# Exploring an antibody interface with the copper chaperone CopZ

The surface covered by this antibody Fv spans a short helical stretch of CopZ, the acidic loop leading into it, and neighbouring strands. The target comes from Picrophilus oshimae, and the patch mixes hydrophobic and charged side chains.

Target sequence: MTKMKVTLKVYGMTCDDCVLHVKKGLEQVGKNVKVSIDGNASLEIDDSIDPYKIPSLEVFSGRYKAQVREIKDE

Starting Fv: VH: QVQLKESGPGLVAPSQSLSITCTVSGFSLTDLNVHWVRQPPGKGLEWLGIIYGLGARRYDSALMSRLSISKDNSKSQVFLKMNSLQSTDTAMYYCASAFVDRFSSMEYWGQGTLVTVSA VL: DVLMTQTPLSLPVSLGDQASISCRSSQILEDVFGYDELEWYLQKPGQSPKLLIYKASDRASGVPDRFSGSGSGTDFTLKISGVEAEDLGVYYCFQGQPRSSTFGGGTQLEIK

Predicted starting complex, target first:
Amino acid sequence: MTKMKVTLKVYGMTCDDCVLHVKKGLEQVGKNVKVSIDGNASLEIDDSIDPYKIPSLEVFSGRYKAQVREIKDE
Amino acid sequence: QVQLKESGPGLVAPSQSLSITCTVSGFSLTDLNVHWVRQPPGKGLEWLGIIYGLGARRYDSALMSRLSISKDNSKSQVFLKMNSLQSTDTAMYYCASAFVDRFSSMEYWGQGTLVTVSA
Amino acid sequence: DVLMTQTPLSLPVSLGDQASISCRSSQILEDVFGYDELEWYLQKPGQSPKLLIYKASDRASGVPDRFSGSGSGTDFTLKISGVEAEDLGVYYCFQGQPRSSTFGGGTQLEIK
């Protein structure tokens, strides 16, 4: 099974509660989720998931927005 | 709008390797996911694999040991390589694409290139 | 791996009829994002395939509204209201999950 490491830029986070909310949203689709207040985030997804659909998650439908910045095969 | 064109070897001997080039025009390859699909004569469509705009790749599980997809963004070219060809690999080979931000898989298709594997 | 079964294999119609094509998958096609990863393609003789429907029911750009997709889970249907001569060819369903993307076997739509 191939995995991908996906790096995102997340906009709209202004506090630690925001970071936690975004992290929980990303955990619905990936593992080893890391989110920092500066807008950098990363996660690992399995090969059944389209990384370009991550910005369409409900957590990114309002004040938070995400952009895929890097995709690395494992 | 997006235009794709396949170029391949035509005839290849068994056990040899296949190389096909998909030349893309109209848009940067970083904006597109590109799929490879084949169709044996008189048969249905068979998905082979994808290369994402940012370069990650996925392959059909049954063929992944023999397939390699790569690209050169500066030349707007996507490459399919397949090893250990057999007569059952005879097919029309297509590249097909969609923009990375769309939910559809294959909105734009090349015309296809026929590859015949024969002794 | 996902098996995609299309019925019927051949569908003769008169122009103006409604046509209905079934696609059944061996696994539920809803992805982790909540979308059915089911698409429909038409391939006319001597031509490359053309996308008709994605996300089970959304029409691709430029596709007439006489084409409609429906279904969810494992059972999906493409309907064509008022078949026209330009609609003739082979229809394929496609499940778009990245690792195991798979076409159905095809349905030939032809004139009686």
């Amino acid at each position: 099974m191939t995995k991908m490491k996906v790096t995102l830029k997340v906009y709209g986070m202004t506090c630690d509660d925001c970071v936690l909310h975004v992290k929980k949203g990303l955990e619905q689709v990936g593992k080893n989720v890391k989110v920092s207040i500066d807008g950098n985030a990363s996660l690992e997804i399995d090969d059944s998931i389209d990384p370009y659909k991550i910005p369409s998650l409900e957590v990114f439908s309002g004040r938070y927005k995400a952009q895929v910045r890097e995709i690395k095969d494992e | 709008q997006v235009q794709l064109k396949e170029s391949g070897p035509g005839l290849v001997a068994p056990s040899q390797s296949l190389s096909i080039t998909c030349t893309v025009s109209g848009f940067s390859l970083t904006d597109l996911n590109v799929h490879w699909v084949r169709q044996p004569p008189g048969k249905g469509l068979e998905w082979l694999g994808i290369i994402y705009g940012l370069g990650a790749r996925r392959y059909d599980s049954a063929l992944m040991s023999r397939l390699s997809i790569s690209k050169d963004n500066s030349k707007s070219q996507v490459f399919l390589k397949m090893n250990s060809l057999q007569s059952t690999d005879t097919a029309m080979y297509y590249c097909a694409s969609a923009f990375v931000d769309r939910f559809s898989s294959m909105e734009y298709w090349g015309q296809g290139t026929l590859v015949t594997v024969s002794a | 791996d996902v098996l995609m079964t299309q019925t019927p294999l051949s569908l003769p119609v008169s122009l103006g009829d409604q046509a209905s094509i079934s696609c059944r998958s061996s696994q539920i096609l809803e992805d982790v994002f909540g979308y059915d990863e089911l698409e429909w393609y038409l391939q006319k003789p001597g031509q490359s395939p053309k996308l008709l429907i994605y996300k089970a029911s959304d029409r691709a750009s430029g596709v007439p509204d006489r084409f409609s997709g429906s279904g969810s889970g494992t059972d999906f249907t493409l309907k064509i209201s008022g078949v026209e001569a330009e609609d003739l060819g082979v229809y394929y369903c496609f499940q778009g999950q990245p690792r195991s993307s798979t076409f159905g076997g095809g349905t030939q739509l032809e004139i009686k």

All structures and binding changes described here are computed, not measured in the lab. Numbering runs sequentially along each chain, with binder residues marked VH or VL. Each variant is compared with the parent sequence, meaning the best design so far.

## 1. VH N33H

VH Asn33, in CDR-H1, only grazes target Tyr52. Relative to the parent sequence, N33H is predicted to make the Fv a poorer binder. Histidine rests more fully against the tyrosine, so the contacts do not explain the loss. The substitution is dropped.

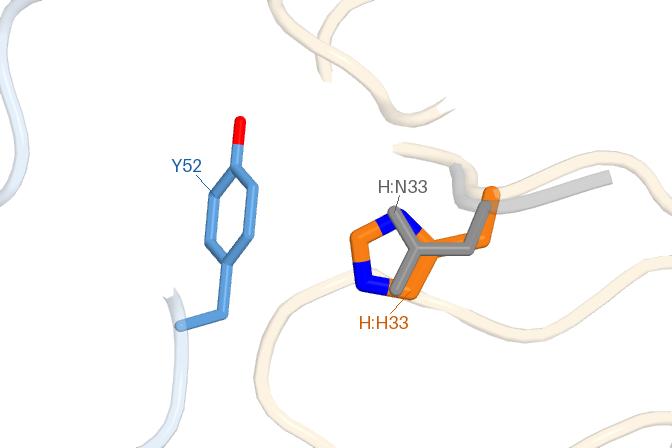
VH N33H beside target Tyr52, with the old side chain gray, the new one orange and the target blue. In every panel, a dashed line is a polar contact in that particular model; the discussion ignores those that don't recur across predictions.

## 2. VH R58W

VH Arg58, in CDR-H2, touches target Thr2, Met4 and Asp47 and forms a salt bridge with Asp73. Provided R58W is present, the Fv's hold is expected to loosen greatly. The variant has no reliable modelled pose, but a bulky, neutral indole plausibly suits this acidic neighbourhood poorly. Arginine stays.

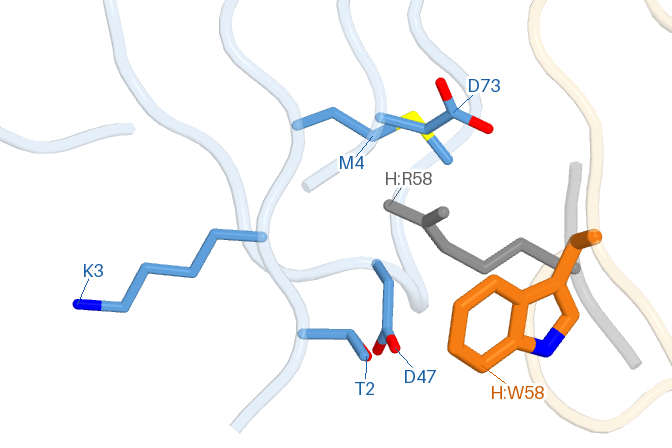
VH R58W with target Thr2, Met4, Asp47 and Asp73.

## 3. VH L54I

VH Leu54, in CDR-H2, makes a backbone hydrogen bond to target Tyr52 and nestles against that residue, Val68, Arg69, Glu70 and Ile71. The L54I variant's predicted affinity decreases. Its pose is uncertain, although isoleucine, branching closer to the backbone, may fit the site less well. Leucine remains.

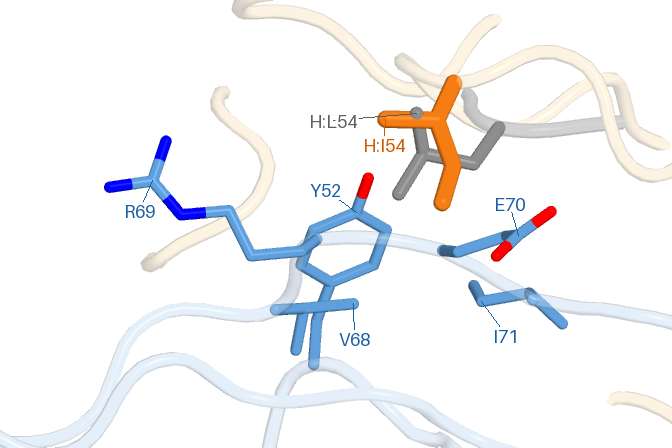
VH L54I with target Tyr52 and Val68 through Ile71.

## 4. VH L54M

This variant puts methionine in place of VH Leu54, between target Tyr52 and the Val68 to Ile71 strand. It is predicted to be the weaker binder and is set aside. The backbone hydrogen bond survives, but methionine packs only against Ile71, suggesting that hydrophobicity without leucine's shape is insufficient. VH Arg58 also trades its bridge to target Asp73 for hydrogen bonds to the Asp47 and Ile49 backbone.

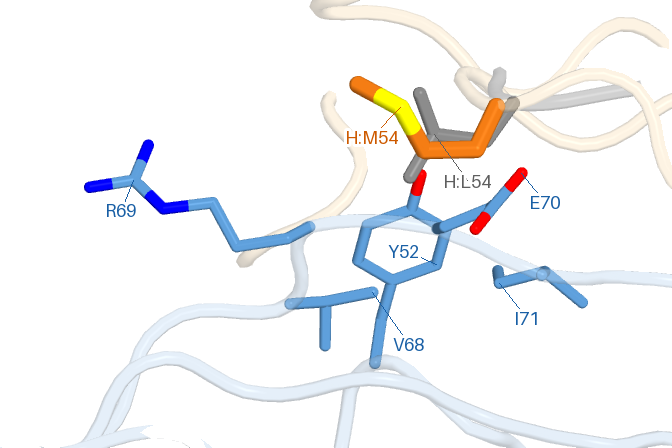
VH L54M with target Tyr52 and Val68 through Ile71.

## 5. VH A56I

VH Ala56, in CDR-H2, sits against target Ile71. In the A56I variant, the modelled hold is stronger. Isoleucine reaches target Lys72 as well and probably buries more nonpolar surface, even though VH Arg57 loses a backbone hydrogen bond to target Asp73 and VH Arg58 stops touching Asp47. This variant becomes the parent sequence.

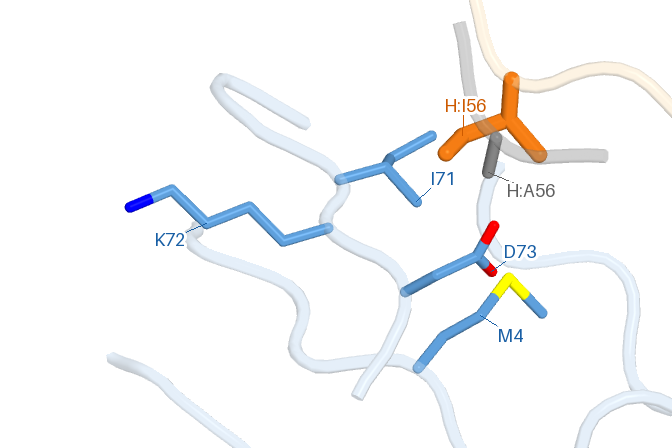
VH A56I with target Met4, Ile71, Lys72 and Asp73.

## 6. VL D58E

VL Asp58, in CDR-L2, has no lasting contact with CopZ. Here D58E keeps predicted binding about steady. Glutamate carries the same charge and makes no consistent contact either, which likely explains the indifference. The parent sequence is unchanged.

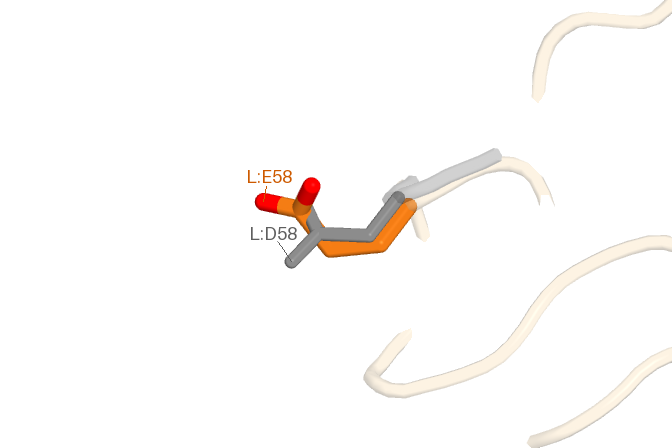
VL D58E, with no target residue near enough to draw.

## 7. VH N33H and M106L

VH Asn33 brushes target Tyr52, while VH Met106, in CDR-H3, has no persistent target contact. Relative to the parent sequence, N33H with M106L makes a better predicted binder, and both are carried forward. Histidine leans on the tyrosine, while leucine stays off the interface. N33H alone was unfavourable before A56I arrived, and M106L is never tested alone, so neither can take the credit.

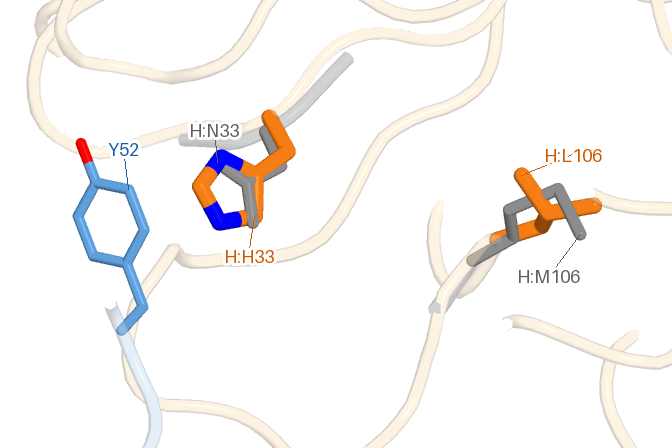
VH N33H and M106L with target Tyr52.

## 8. VH F103D

VH Phe103, in CDR-H3, lies against target Lys53. With F103D present, the hold is expected to loosen. Despite its complementary charge, aspartate scarcely reaches the lysine, and VL Arg99 loses contact with target Ser48. A broad ring probably covers the lysine's hydrocarbon stem better, and phenylalanine is retained.

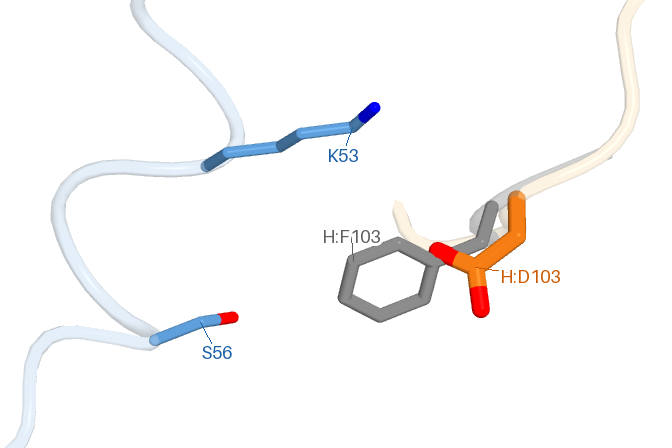
VH F103D with target Lys53 and Ser56.

## 9. VH Y52K and L54I

VH Tyr52, in CDR-H2, touches the target's own Tyr52, as does VH Leu54, which also lines the adjacent strand. With Y52K and L54I together, predicted affinity decreases sharply, and both are discarded. Lysine finds no stable partner, while isoleucine keeps only target Ile71 and loses the backbone hydrogen bond. Both may contribute by uncovering the target tyrosine.

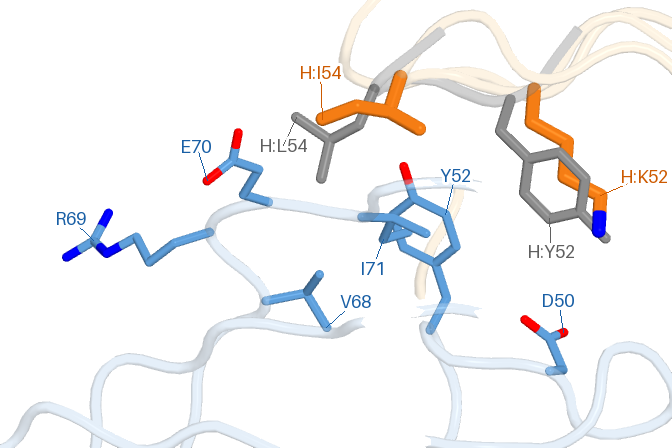
VH Y52K and L54I with target Asp50, Tyr52 and Val68 through Ile71.

## 10. VH L54A

L54A shortens VH Leu54, which spans target Tyr52 and Val68 through Ile71, to a methyl group. The variant is predicted to be by far the weaker binder and is not kept. Alanine preserves the backbone hydrogen bond but packs only against Ile71, and a new contact between VH Ile56 and target Asp73 does not compensate. Leucine's value therefore seems to lie in filling this space.

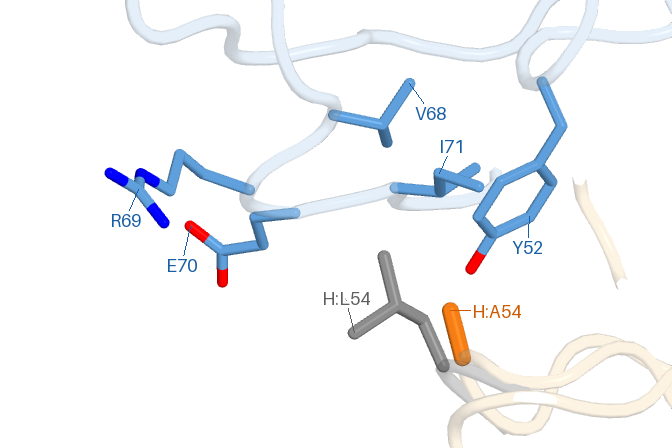
VH L54A with target Tyr52 and Val68 through Ile71.

## 11. VH Y52W

In the parent sequence, VH Tyr52 contacts only target Tyr52. In the Y52W variant, the computed hold is stronger. Tryptophan extends across target Met4, Pro51, Tyr52 and Ile71, so its larger ring probably covers this hydrophobic patch more completely. Y52W joins the parent sequence.

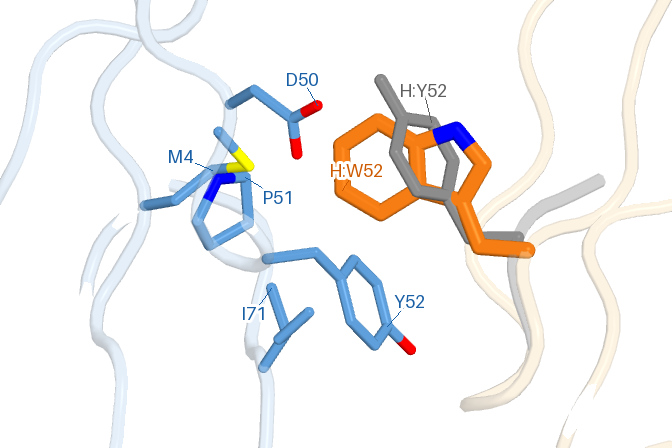
VH Y52W with target Met4, Pro51, Tyr52 and Ile71.

## 12. VL Y35F

VL Tyr35, in CDR-L1, skims target Lys53 and Ser56. Here Y35F leaves predicted binding essentially level. Phenylalanine retains only a faint contact with Ser56, suggesting that the hydroxyl contributes little at this edge. Tyrosine stays.

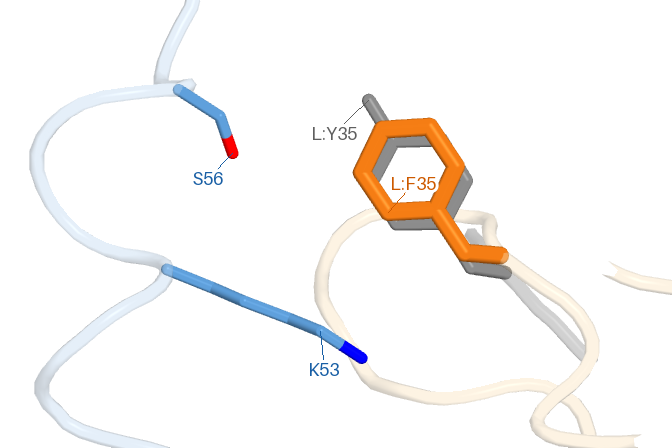
VL Y35F with target Lys53 and Ser56.

## 13. VL P98L

VL Pro98, in CDR-L3, fits along target Ser48, Ile49 and Asp50. Relative to the parent sequence, P98L gives a poorer predicted binder and is dropped. Leucine touches only Asp50, and VL Arg99 loses its salt bridge to target Asp46, although VH Arg58 gains one to Asp47. Proline's rigid ring may hold CDR-L3 in a shape that matches the target loop.

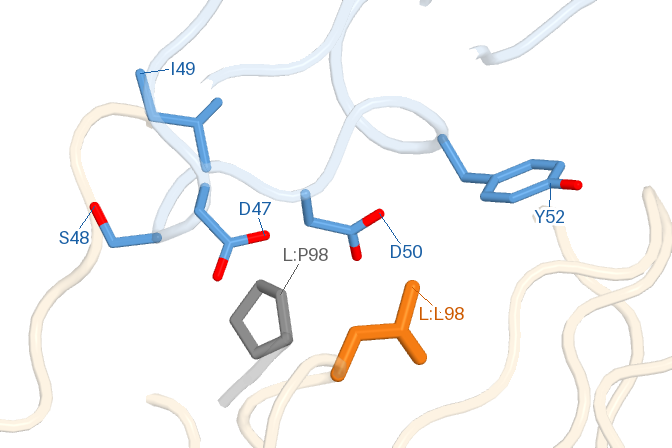
VL P98L with target Asp47 through Asp50 and Tyr52.

## 14. VH L54I

L54I returns in the parent sequence containing VH Trp52, where VH Leu54 still joins target Tyr52 to the Val68 to Ile71 strand. With this substitution, the hold is expected to loosen greatly. Isoleucine keeps the backbone hydrogen bond but packs only against Glu70 and Ile71, again pointing to side-chain shape. Leucine is retained.

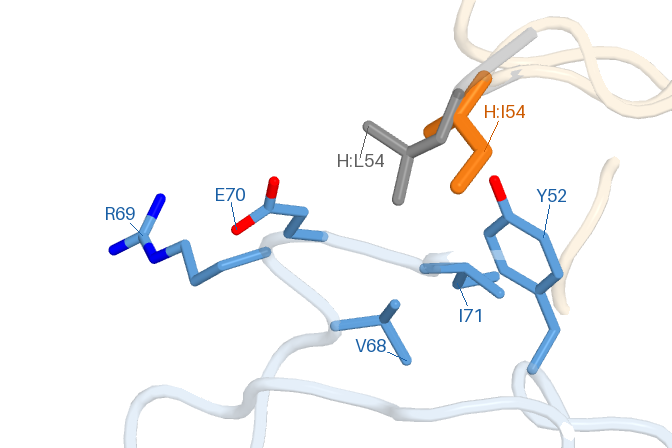
VH L54I with target Tyr52 and Val68 through Ile71.

## 15. VH I56D

VH Ile56 rests against target Ile71. The I56D variant's predicted affinity decreases steeply, so isoleucine stays. No dependable pose emerges, but aspartate would put a charge against a nonpolar partner and might also repel target Asp73.

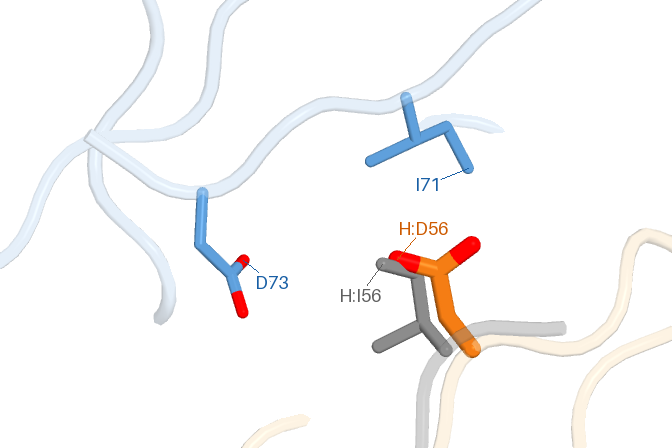
VH I56D with target Ile71 and Asp73.

## 16. VL V32I and Y35D

In CDR-L1, VL Val32 touches target Ile49, and VL Tyr35 lightly meets Lys53 and Ser56. The variant carrying V32I and Y35D is predicted to be neither stronger nor weaker, and is not adopted. Isoleucine adds target Val29, and aspartate forms a salt bridge with Lys53. That lysine already pairs with VL Asp31 and Glu37, so another acid may offer little.

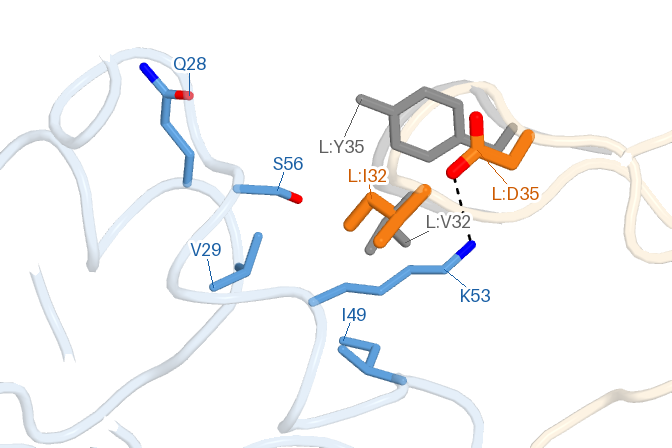
VL V32I and Y35D with target Val29, Ile49, Lys53 and Ser56.

## 17. VH I56R

I56R places a long, positive side chain where VH Ile56 meets target Ile71. In this variant, the modelled hold is much weaker. Arginine touches target Met4 and Ile71 and bridges to Asp73, but VH Arg58 loses its own Asp73 bridge and VH Leu54 slips off target Val68. The new interaction appears to displace existing ones, and isoleucine remains.

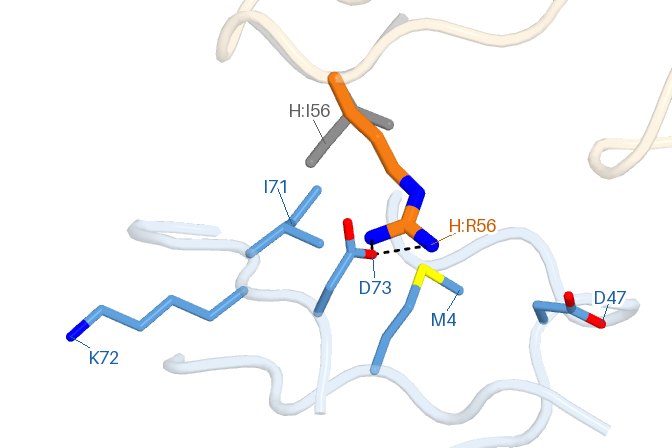
VH I56R with target Met4, Ile71 and Asp73.

## 18. VH F103Y and VL V32M

VH Phe103 covers target Lys53, and VL Val32 contacts Ile49. Here F103Y with V32M keeps predicted binding roughly steady, and neither is retained. Tyrosine still covers Lys53, methionine adds target Val29 and Lys53, and VH Arg102 gains a backbone hydrogen bond to the lysine. However, VL Asp31 loses its salt bridge, and VL Phe33 exchanges target Val29 and Ile49 for Ser56. Gains and losses may simply cancel.

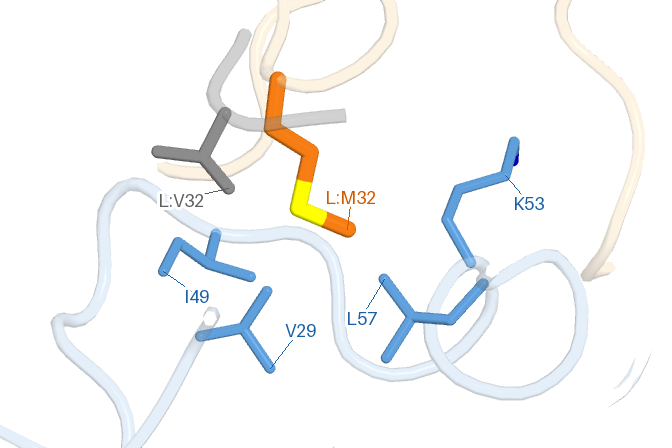
VL V32M with target Val29, Ile49, Lys53 and Leu57.

## What CopZ wants from a binder

The best design is variant 11, carrying VH N33H, Y52W, A56I and M106L. It is predicted to bind far better than the starting Fv, with a confidently modelled interface.

Final Fv: VH: QVQLKESGPGLVAPSQSLSITCTVSGFSLTDLHVHWVRQPPGKGLEWLGIIWGLGIRRYDSALMSRLSISKDNSKSQVFLKMNSLQSTDTAMYYCASAFVDRFSSLEYWGQGTLVTVSA VL: DVLMTQTPLSLPVSLGDQASISCRSSQILEDVFGYDELEWYLQKPGQSPKLLIYKASDRASGVPDRFSGSGSGTDFTLKISGVEAEDLGVYYCFQGQPRSSTFGGGTQLEIK

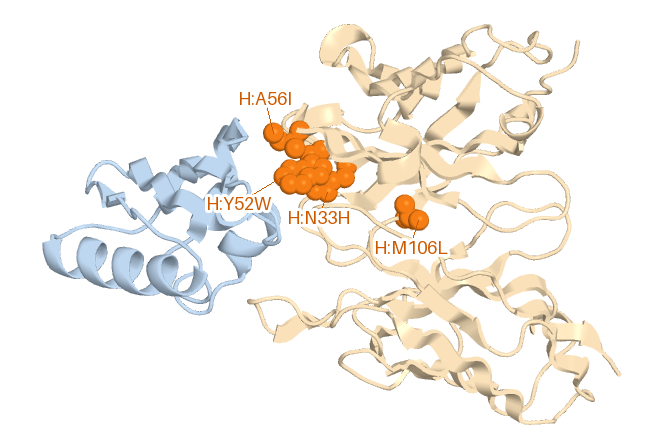
The final complex, with CopZ pale blue, the Fv pale orange and side chains that differ from the start as orange spheres.

The predictions favor close hydrophobic coverage of target Tyr52 and Ile71: tryptophan at VH 52, leucine specifically at VH 54, and a sizeable nonpolar residue such as isoleucine at VH 56. VH His33 and Val100 also flank the tyrosine, though the histidine is favored only in the company of VH Ile56 and Leu106.

Around this core, the modelled interface pairs VH Arg58 with target Asp73, and VL Arg99 with Asp46 and Asp47, while VL Pro98 follows the loop. Target Lys53 takes an aromatic ring at VH 103 and acids at VL 31 and 37, with VL Phe33 covering the hydrophobic surface nearby.

The predictions argue against reshaping VH Leu54, placing charge at VH 56, or giving up VH Arg58, the VH 103 ring or VL Pro98. The substitutions tried at VL 32, 35 and 58 bring no evident gain, and an added salt bridge is not expected to help when it displaces existing contacts.